User: The site on this ubiquitin-like domain-containing protein from Eubacteriales mixes hydrophobic and charged side chains where strands meet a helix. How can a nanobody cover the greasy parts while accommodating the charges?

Target: MKKIIITIVKKSRDESEEIRCDIEVPTEVRTDTLTKDIVQTLEGYCKKPMKADGGTGLYLCRREKALEPEKTFAENEVRNGDIILITEN

Starting nanobody: QVKLQQSGGGLVQPGGSLRLSCAASESISNDDLMGWYRQAPGNQRELVATIAGGGGKNYADSVKGRFTISRDNAKNTVYLQMNNLEPGDTAVYYCNLGVREGRGVRIMYWGQGTQVTVSS

Co-folded model of the target and the binder:
């Protein structure tokens, strides 16, 4: 399975803190499924719960576009080294 | 907060050898993947070699037969033995620890980098 390394970024609700780390992710999994895996991984990393009630999306900085949840990272044109922002409603 | 401390590197003539070391600040589990990446100026960081907790090794085609990755679990340390070095091996080498926290996703931790220069 093809994998890439990206930088995942999440800012706190009051924007006083930022989680930023590199993660290795598969490119052939649907974005909606992968988002759940990413959030779960970050909860383990920062050792606190993250919002899981829906409305979580991913934003690709290089293309200035939200990722389409039904497409894979490959189909959304995510590349090795991209910065992906976690967005919430 | 895992920290990776690298050592080794330097200047060597073509055909020479170097050994890189990378010590992790915390215990490394069998599900974790350690390895080495390298980055030459103007290029993306590229995989060199990885070693899994179970001992499975993977190498980039360009280094197969010349480089050997190994680990010492008691010391939480991974090693890269680099033999028959070529000018194309010149790069900053980064130790990597990939920690599996969920399905198919790994958190990537990086060492500080060490320069390897192969020049006559």
């Amino acid at each position: 399975m093809k994998k890439i390394i990206i930088t995942i970024v999440k800012k706190s609700r009051d924007e006083s803190e930022e989680i930023r780390c590199d993660i290795e992710v598969p490119t052939e999994v649907r974005t909606d499924t992968l988002t759940k895996d990413i959030v779960q991984t970050l909860e383990g990393y920062c050792k606190k719960p993250m919002k899981a009630d829906g409305g979580t999306g991913l934003y690709l900085c290089r293309r200035e576009k939200a990722l389409e949840p039904e497409k894979t990272f490959a189909e959304n044109e995510v590349r090795n080294g991209d910065i992906i922002l976690i967005t919430e409603n | 907060q895992v920290k990776l401390q690298q050592s080794g590197g330097g200047l060597v003539q073509p055909g020479g050898s170097l050994r890189l070391s990378c010590a992790a600040s915390e215990s490394i589990s069998n599900d974790d993947l350690m390895g080495w990446y390298r980055q030459a100026p103007g290029n993306q960081r590229e995989l060199v070699a990885t070693i899994a907790g179970g001992g499975g090794k993977n190498y980039a085609d360009s280094v197969k037969g010349r480089f050997t990755i190994s680990r010492d679990n008691a010391k939480n340390t991974v090693y890269l033995q680099m033999n028959n070095l070529e000018p194309g091996d010149t790069a900053v080498y980064y130790c990597n620890l990939g920690v599996r926290e969920g399905r198919g996703v790994r958190i990537m931790y990086w060492g500080q980098g060490t320069q390897v220069t192969v020049s006559s």

Advisor: We can compare each mutant with the template, the best design so far. All structures and binding outcomes here are computed, not measured. Numbering is sequential along each chain, with no antibody scheme.

User: In the binder's CDR3 loop, V105 touches target I23, V25, D37 and T41, while R106 makes a salt bridge and a backbone hydrogen bond with target E24. Does the V105I, R106I mutant bind more tightly or more loosely?

Advisor: Far more loosely, by prediction. No reliable pose emerges, so blaming the lost salt bridge is only an inference.

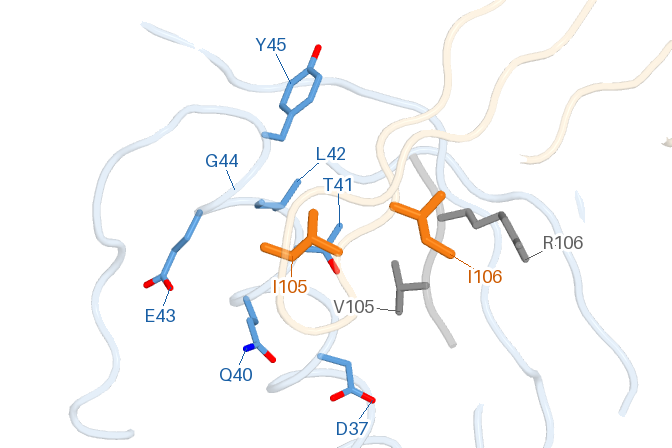
V105I and R106I overlaid on the earlier pose near target D37, T41 and Y45, with old side chains gray, new ones orange and target residues blue. Throughout, dashed lines are the polar contacts of just the one model drawn; the text counts only contacts that most of the models share.

User: Binder G102 only grazes target T41. What does G102T do alongside V105I?

Advisor: It strengthens predicted binding, and this mutant becomes the template. T102 still just grazes T41, but I105 adds target L34 and I38 to valine's contacts, and binder E101 leaves T41 to pair with target K3. Fuller hydrophobic packing may help, though neither change is isolated.

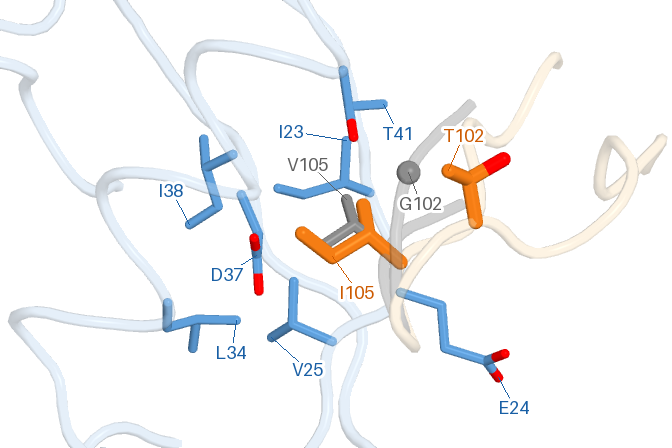
V105I and G102T with target I23, V25, L34 and I38.

User: Binder I107 rests against target T41 and Y45, and R106 still pairs with E24. Would R106H with I107T be an upgrade?

Advisor: No, a large predicted downgrade. H106 hydrogen-bonds to target E24 without a salt bridge, and T107 touches only Y45. Losing both charge pairing and hydrophobic surface probably costs.

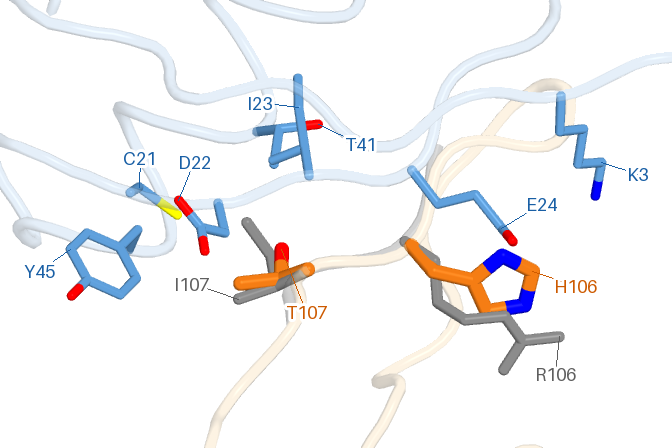
I107T and R106H with target E24, T41 and Y45.

User: How does I105V with R106E fare, changing the residues that reach target I38 and E24?

Advisor: It is predicted to fare much worse. V105 loses target L34 and I38. E106 keeps the backbone bond but puts a negative charge beside target E24, which likely repels it.

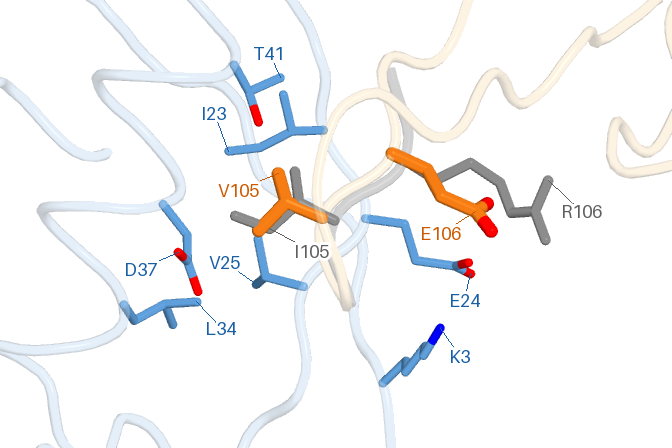
I105V and R106E with target E24, V25 and L34.

User: Binder E101 pairs with target K3, close to E24, and I107 meets T41 and Y45. What consequence do E101I and I107V have?

Advisor: Essentially none for predicted binding, so the template stays. V107 loses target T41, while I101 trades its salt bridge for contact with target T41, G44 and Y45. Gains and losses may cancel.

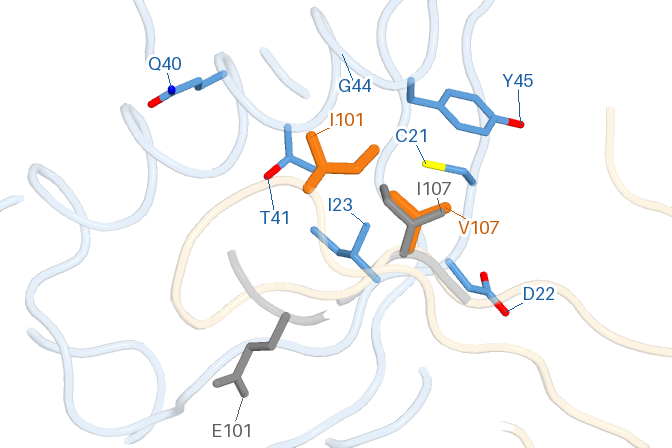
I107V and E101I with target T41, G44 and Y45.

User: Binder R103 forms a salt bridge with target D37 and hydrogen-bonds to Q40. Is binding tighter or looser with R103L, R106E and I107F?

Advisor: Much looser in the prediction, with no dependable pose. Removing two arginines that face target acids is a plausible cause.

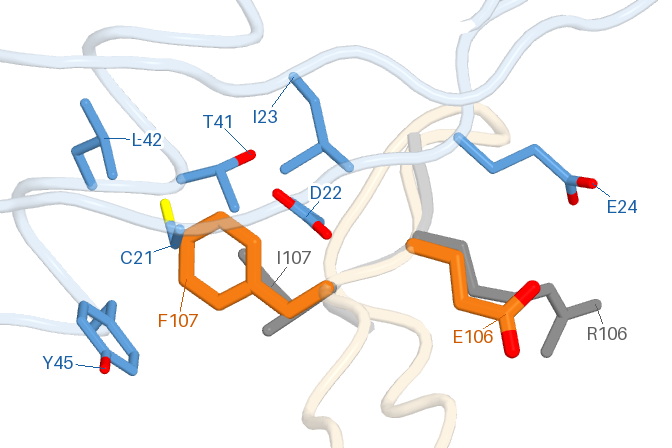
I107F and R106E with target I23, E24 and Y45.

User: What do R103D, R106D and I107T do at those same positions?

Advisor: They greatly weaken computed binding. The binder's placement is uncertain, but the aspartates would presumably repel target D37 and E24.

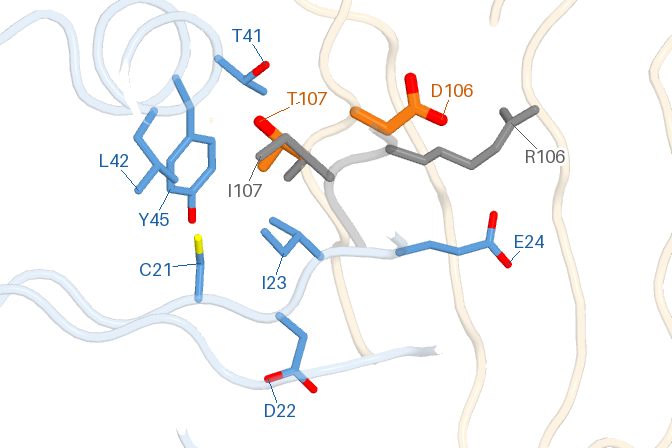
R106D and I107T overlaid on the earlier pose near target E24, T41 and Y45.

User: Binder G104 skims target K3, E24, V25 and P26. Suppose G104T comes with R103L and R106Y at the two salt bridges. Is that an upgrade?

Advisor: No, a steep predicted downgrade. T104 meets target P26 and hydrogen-bonds to D37, but L103 has no lasting contact and Y106 keeps only the backbone bond. The lost salt bridges probably outweigh the gains.

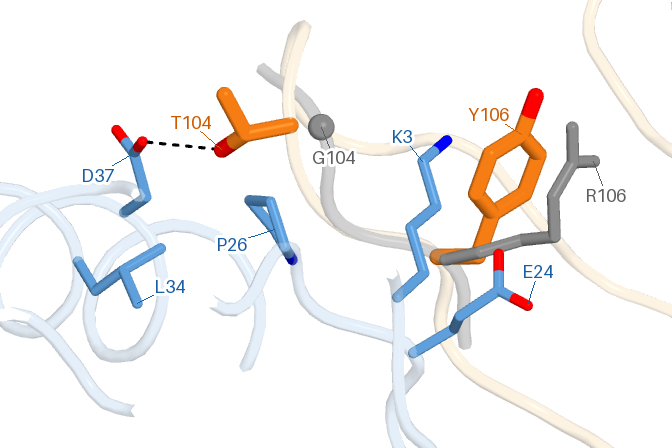
G104T and R106Y with target E24, P26 and D37.

User: Binder I105 sits among target I23, V25, L34 and I38, with I107 against T41 and Y45. How does I105K with I107L fare?

Advisor: Far worse, as modelled. The binder adopts a different pose in which neither residue holds contact with the target. Lysine's charge is likely too costly to bury in that hydrophobic patch.

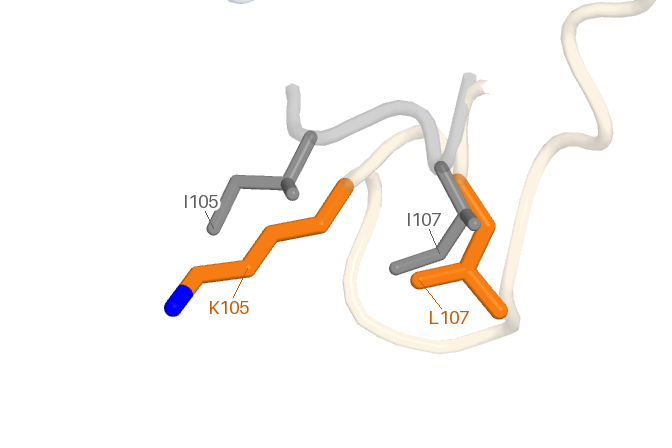
I105K and I107L, with the old binder overlaid on the new pose.

User: Binder Y109 leans on target Y45, while G104 makes only glancing contacts. What follows from G104K and Y109H?

Advisor: Predicted binding is about unchanged, and the template stays. K104 reaches target P26 and V29 and pairs with D37, while H109 keeps Y45. Losses elsewhere, including binder E101's salt bridge, may offset the new contacts.

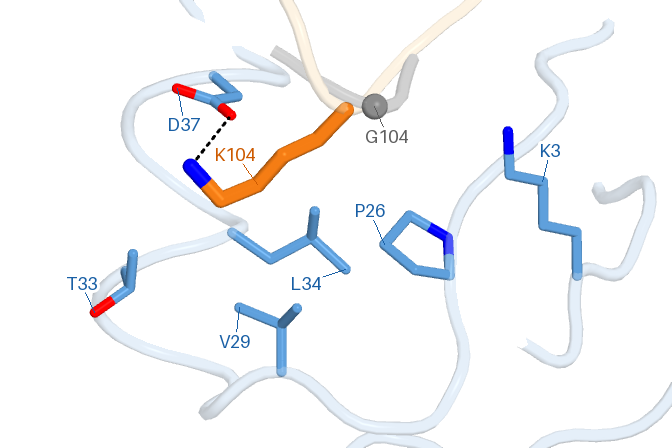
G104K with target P26, V29 and D37.

User: With I105H in the hydrophobic patch and Y109I beside target Y45, is binding tighter or looser?

Advisor: It is expected to be far looser. I109 retains Y45. H105 hydrogen-bonds to target T41 but loses L34 and I38, and binder R106 loses its salt bridge. A polar ring seems a poor fit for the patch.

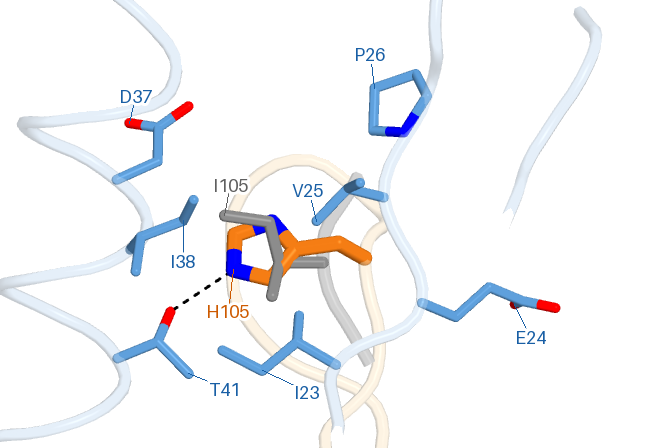
I105H with target I23, V25, I38 and T41.

User: What do R103T and I107Y do, replacing residues that face target D37 and Q40, and T41 and Y45, respectively?

Advisor: They sharply weaken predicted binding. Y107 adds target I23, but T103 makes no stable contact and binder I105 loses target T41. The missing charge, crowding by the ring, or both could be responsible.

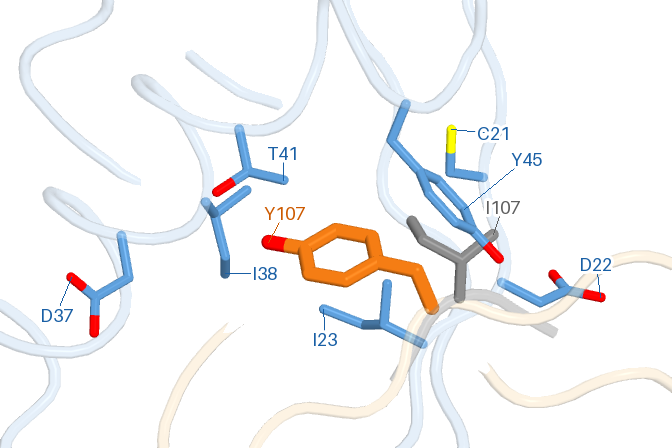
I107Y with target I23, T41 and Y45.

User: Binder M108 lies across target I5, D22, I23 and E24, with a backbone bond to D22, and Y109 meets Y45. Would M108N with Y109S be an upgrade?

Advisor: No, a large computed downgrade. N108 keeps D22 and hydrogen-bonds to the backbone of target E24, but gives up I5 and I23. S109 scarcely reaches Y45. Small polar side chains probably leave too much hydrophobic surface uncovered.

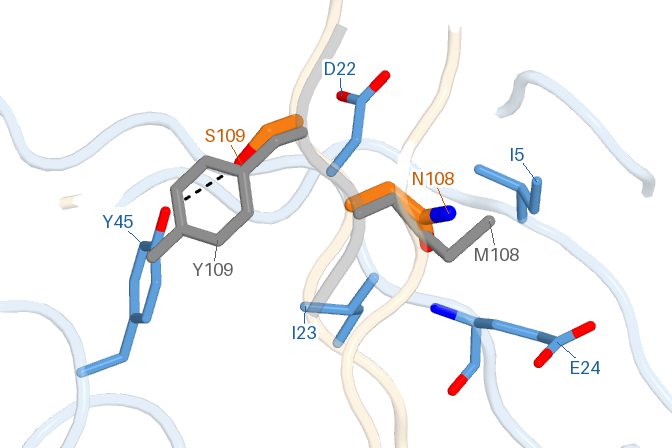
M108N and Y109S with target I5, D22, I23 and Y45.

User: Binder T102 brushes target T41, I107 meets the helix and M108 covers the strands. How do T102I, I107F and M108V fare?

Advisor: Much worse, by prediction. I102 and V108 keep their predecessors' contacts, and F107 adds target C21, I23 and L42, while binder Y109 loses Y45. The ring may displace Y109, but the contacts don't readily explain so large a drop.

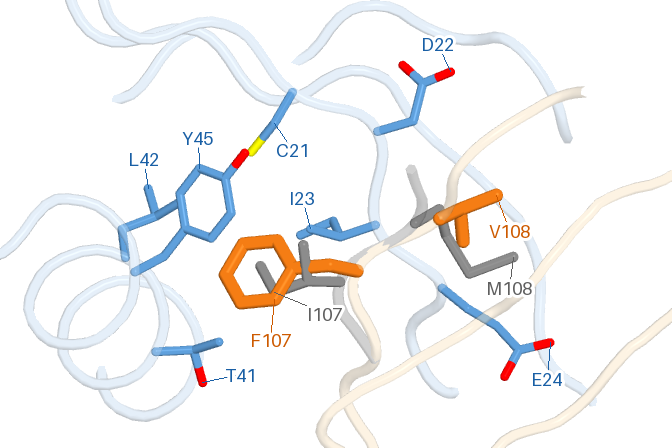
I107F and M108V with target C21, I23, L42 and Y45.

User: Binder A52, in CDR2, has no regular target contact, G104 skims target P26, and I107 touches T41 and Y45. What consequence do A52G, G104N and I107V have?

Advisor: Predicted binding becomes stronger, and all three changes enter the template. N104 settles against target P26 and L34 and hydrogen-bonds to D37. V107 keeps only Y45, while binder E101 moves to target T41 and T102 meets D37. The asparagine's contacts plausibly help, though its share cannot be separated.

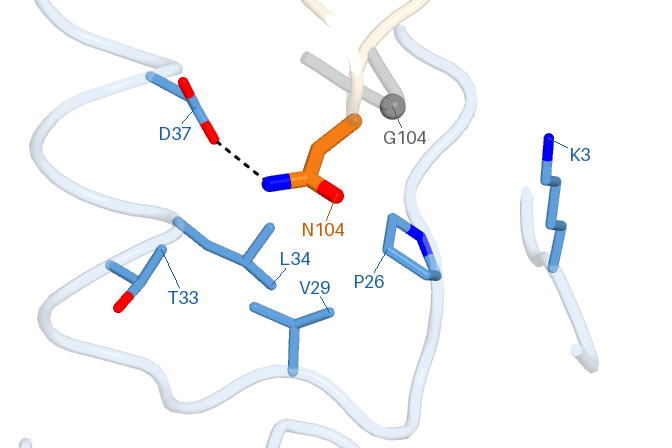
G104N with target P26, L34 and D37.

User: Binder D31 and G56 lack consistent target contacts, and E101 now rests on target T41. Do D31V, G56S and E101I tighten or loosen binding?

Advisor: They loosen it in the prediction. I101 still touches T41 and the other two remain unengaged, so the contacts offer no explanation.

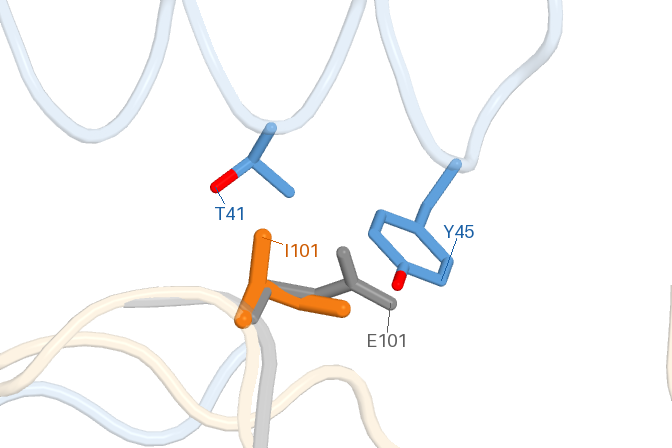
E101I with target T41 and Y45.

User: Binder T102 now touches target D37 and Q40, and N104 meets P26, L34 and D37. What do T102G and N104G do?

Advisor: They weaken predicted binding severely, leaving no trustworthy pose. Lost contacts and a floppier loop may contribute, although the starting design has a pose with both glycines, so context seems to matter.

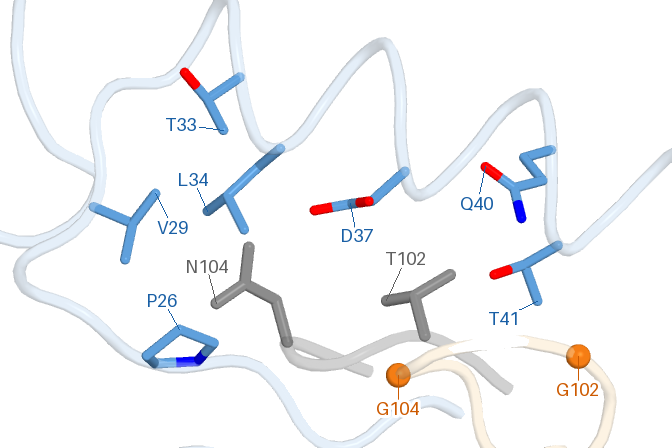
N104G and T102G overlaid on the earlier pose near target P26, D37 and Q40.

User: Binder L33, like D31 in CDR1, has no persistent target contact. Would D31V and L33I, with E101I beside target T41, be an upgrade?

Advisor: No, a predicted downgrade. I101 keeps T41, and V31 and I33 gain nothing. In the binder's framework, Q44 loses a hydrogen bond to the backbone of target N80 and W110 loses target I5, which may contribute.

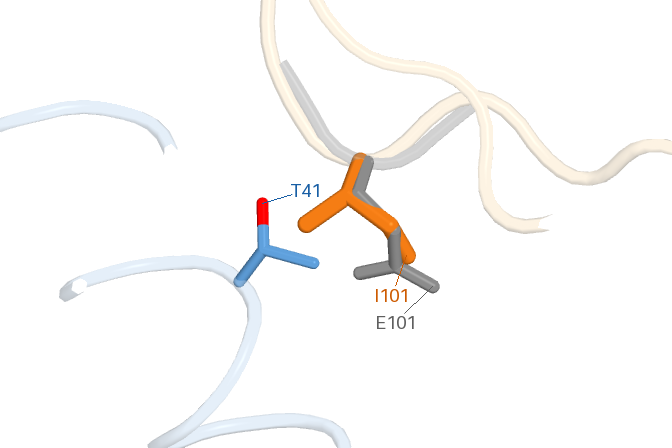
E101I with target T41.

User: Binder N30 also lacks a stable contact. How does N30S fare with D31V and E101I?

Advisor: Worse, as computed. Of the three, only I101 touches the target, again at T41, and binder Q44 again loses its bond. Every mutant combining D31V and E101I falls behind, which casts suspicion on that pair without singling out either.

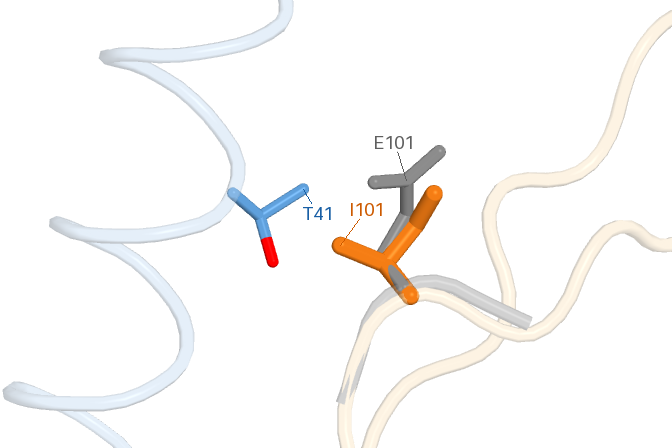
E101I beside target T41.

User: Which design is best overall?

Advisor: The template carrying A52G, G102T, G104N, V105I and I107V. It is predicted to bind far better than the start, with a confidently modelled interface.

Final nanobody: QVKLQQSGGGLVQPGGSLRLSCAASESISNDDLMGWYRQAPGNQRELVATIGGGGGKNYADSVKGRFTISRDNAKNTVYLQMNNLEPGDTAVYYCNLGVRETRNIRVMYWGQGTQVTVSS

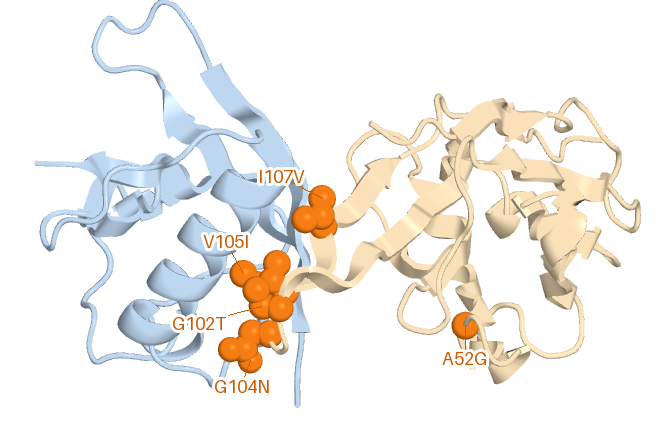
The final complex, with the target pale blue, the binder pale orange and side chains that differ from the start as orange spheres.

User: What does this target want from a binder?

Advisor: The predictions favor a CDR3 whose backbone at 106 and 108 hydrogen-bonds to target E24 and D22, supported by framework Y37, Q44 and W110. Because the changes come in groups, the side-chain preferences are inferences.

The favored hydrophobic core has isoleucine at binder 105 between the target's strand and helix, methionine at 108 over target I5 and I23, and valine or isoleucine at 107 against target Y45. A ring at 109, tyrosine or perhaps histidine, also suits Y45. Around that core, the predictions favor arginine at 106 for target E24, arginine retained at 103, and threonine at 102 and asparagine at 104 near target D37.

They disfavor acids or other replacements for those arginines, charged or polar residues at 105, aromatic bulk at 107, small polar residues at both 108 and 109, glycines at both 102 and 104, and D31V combined with E101I.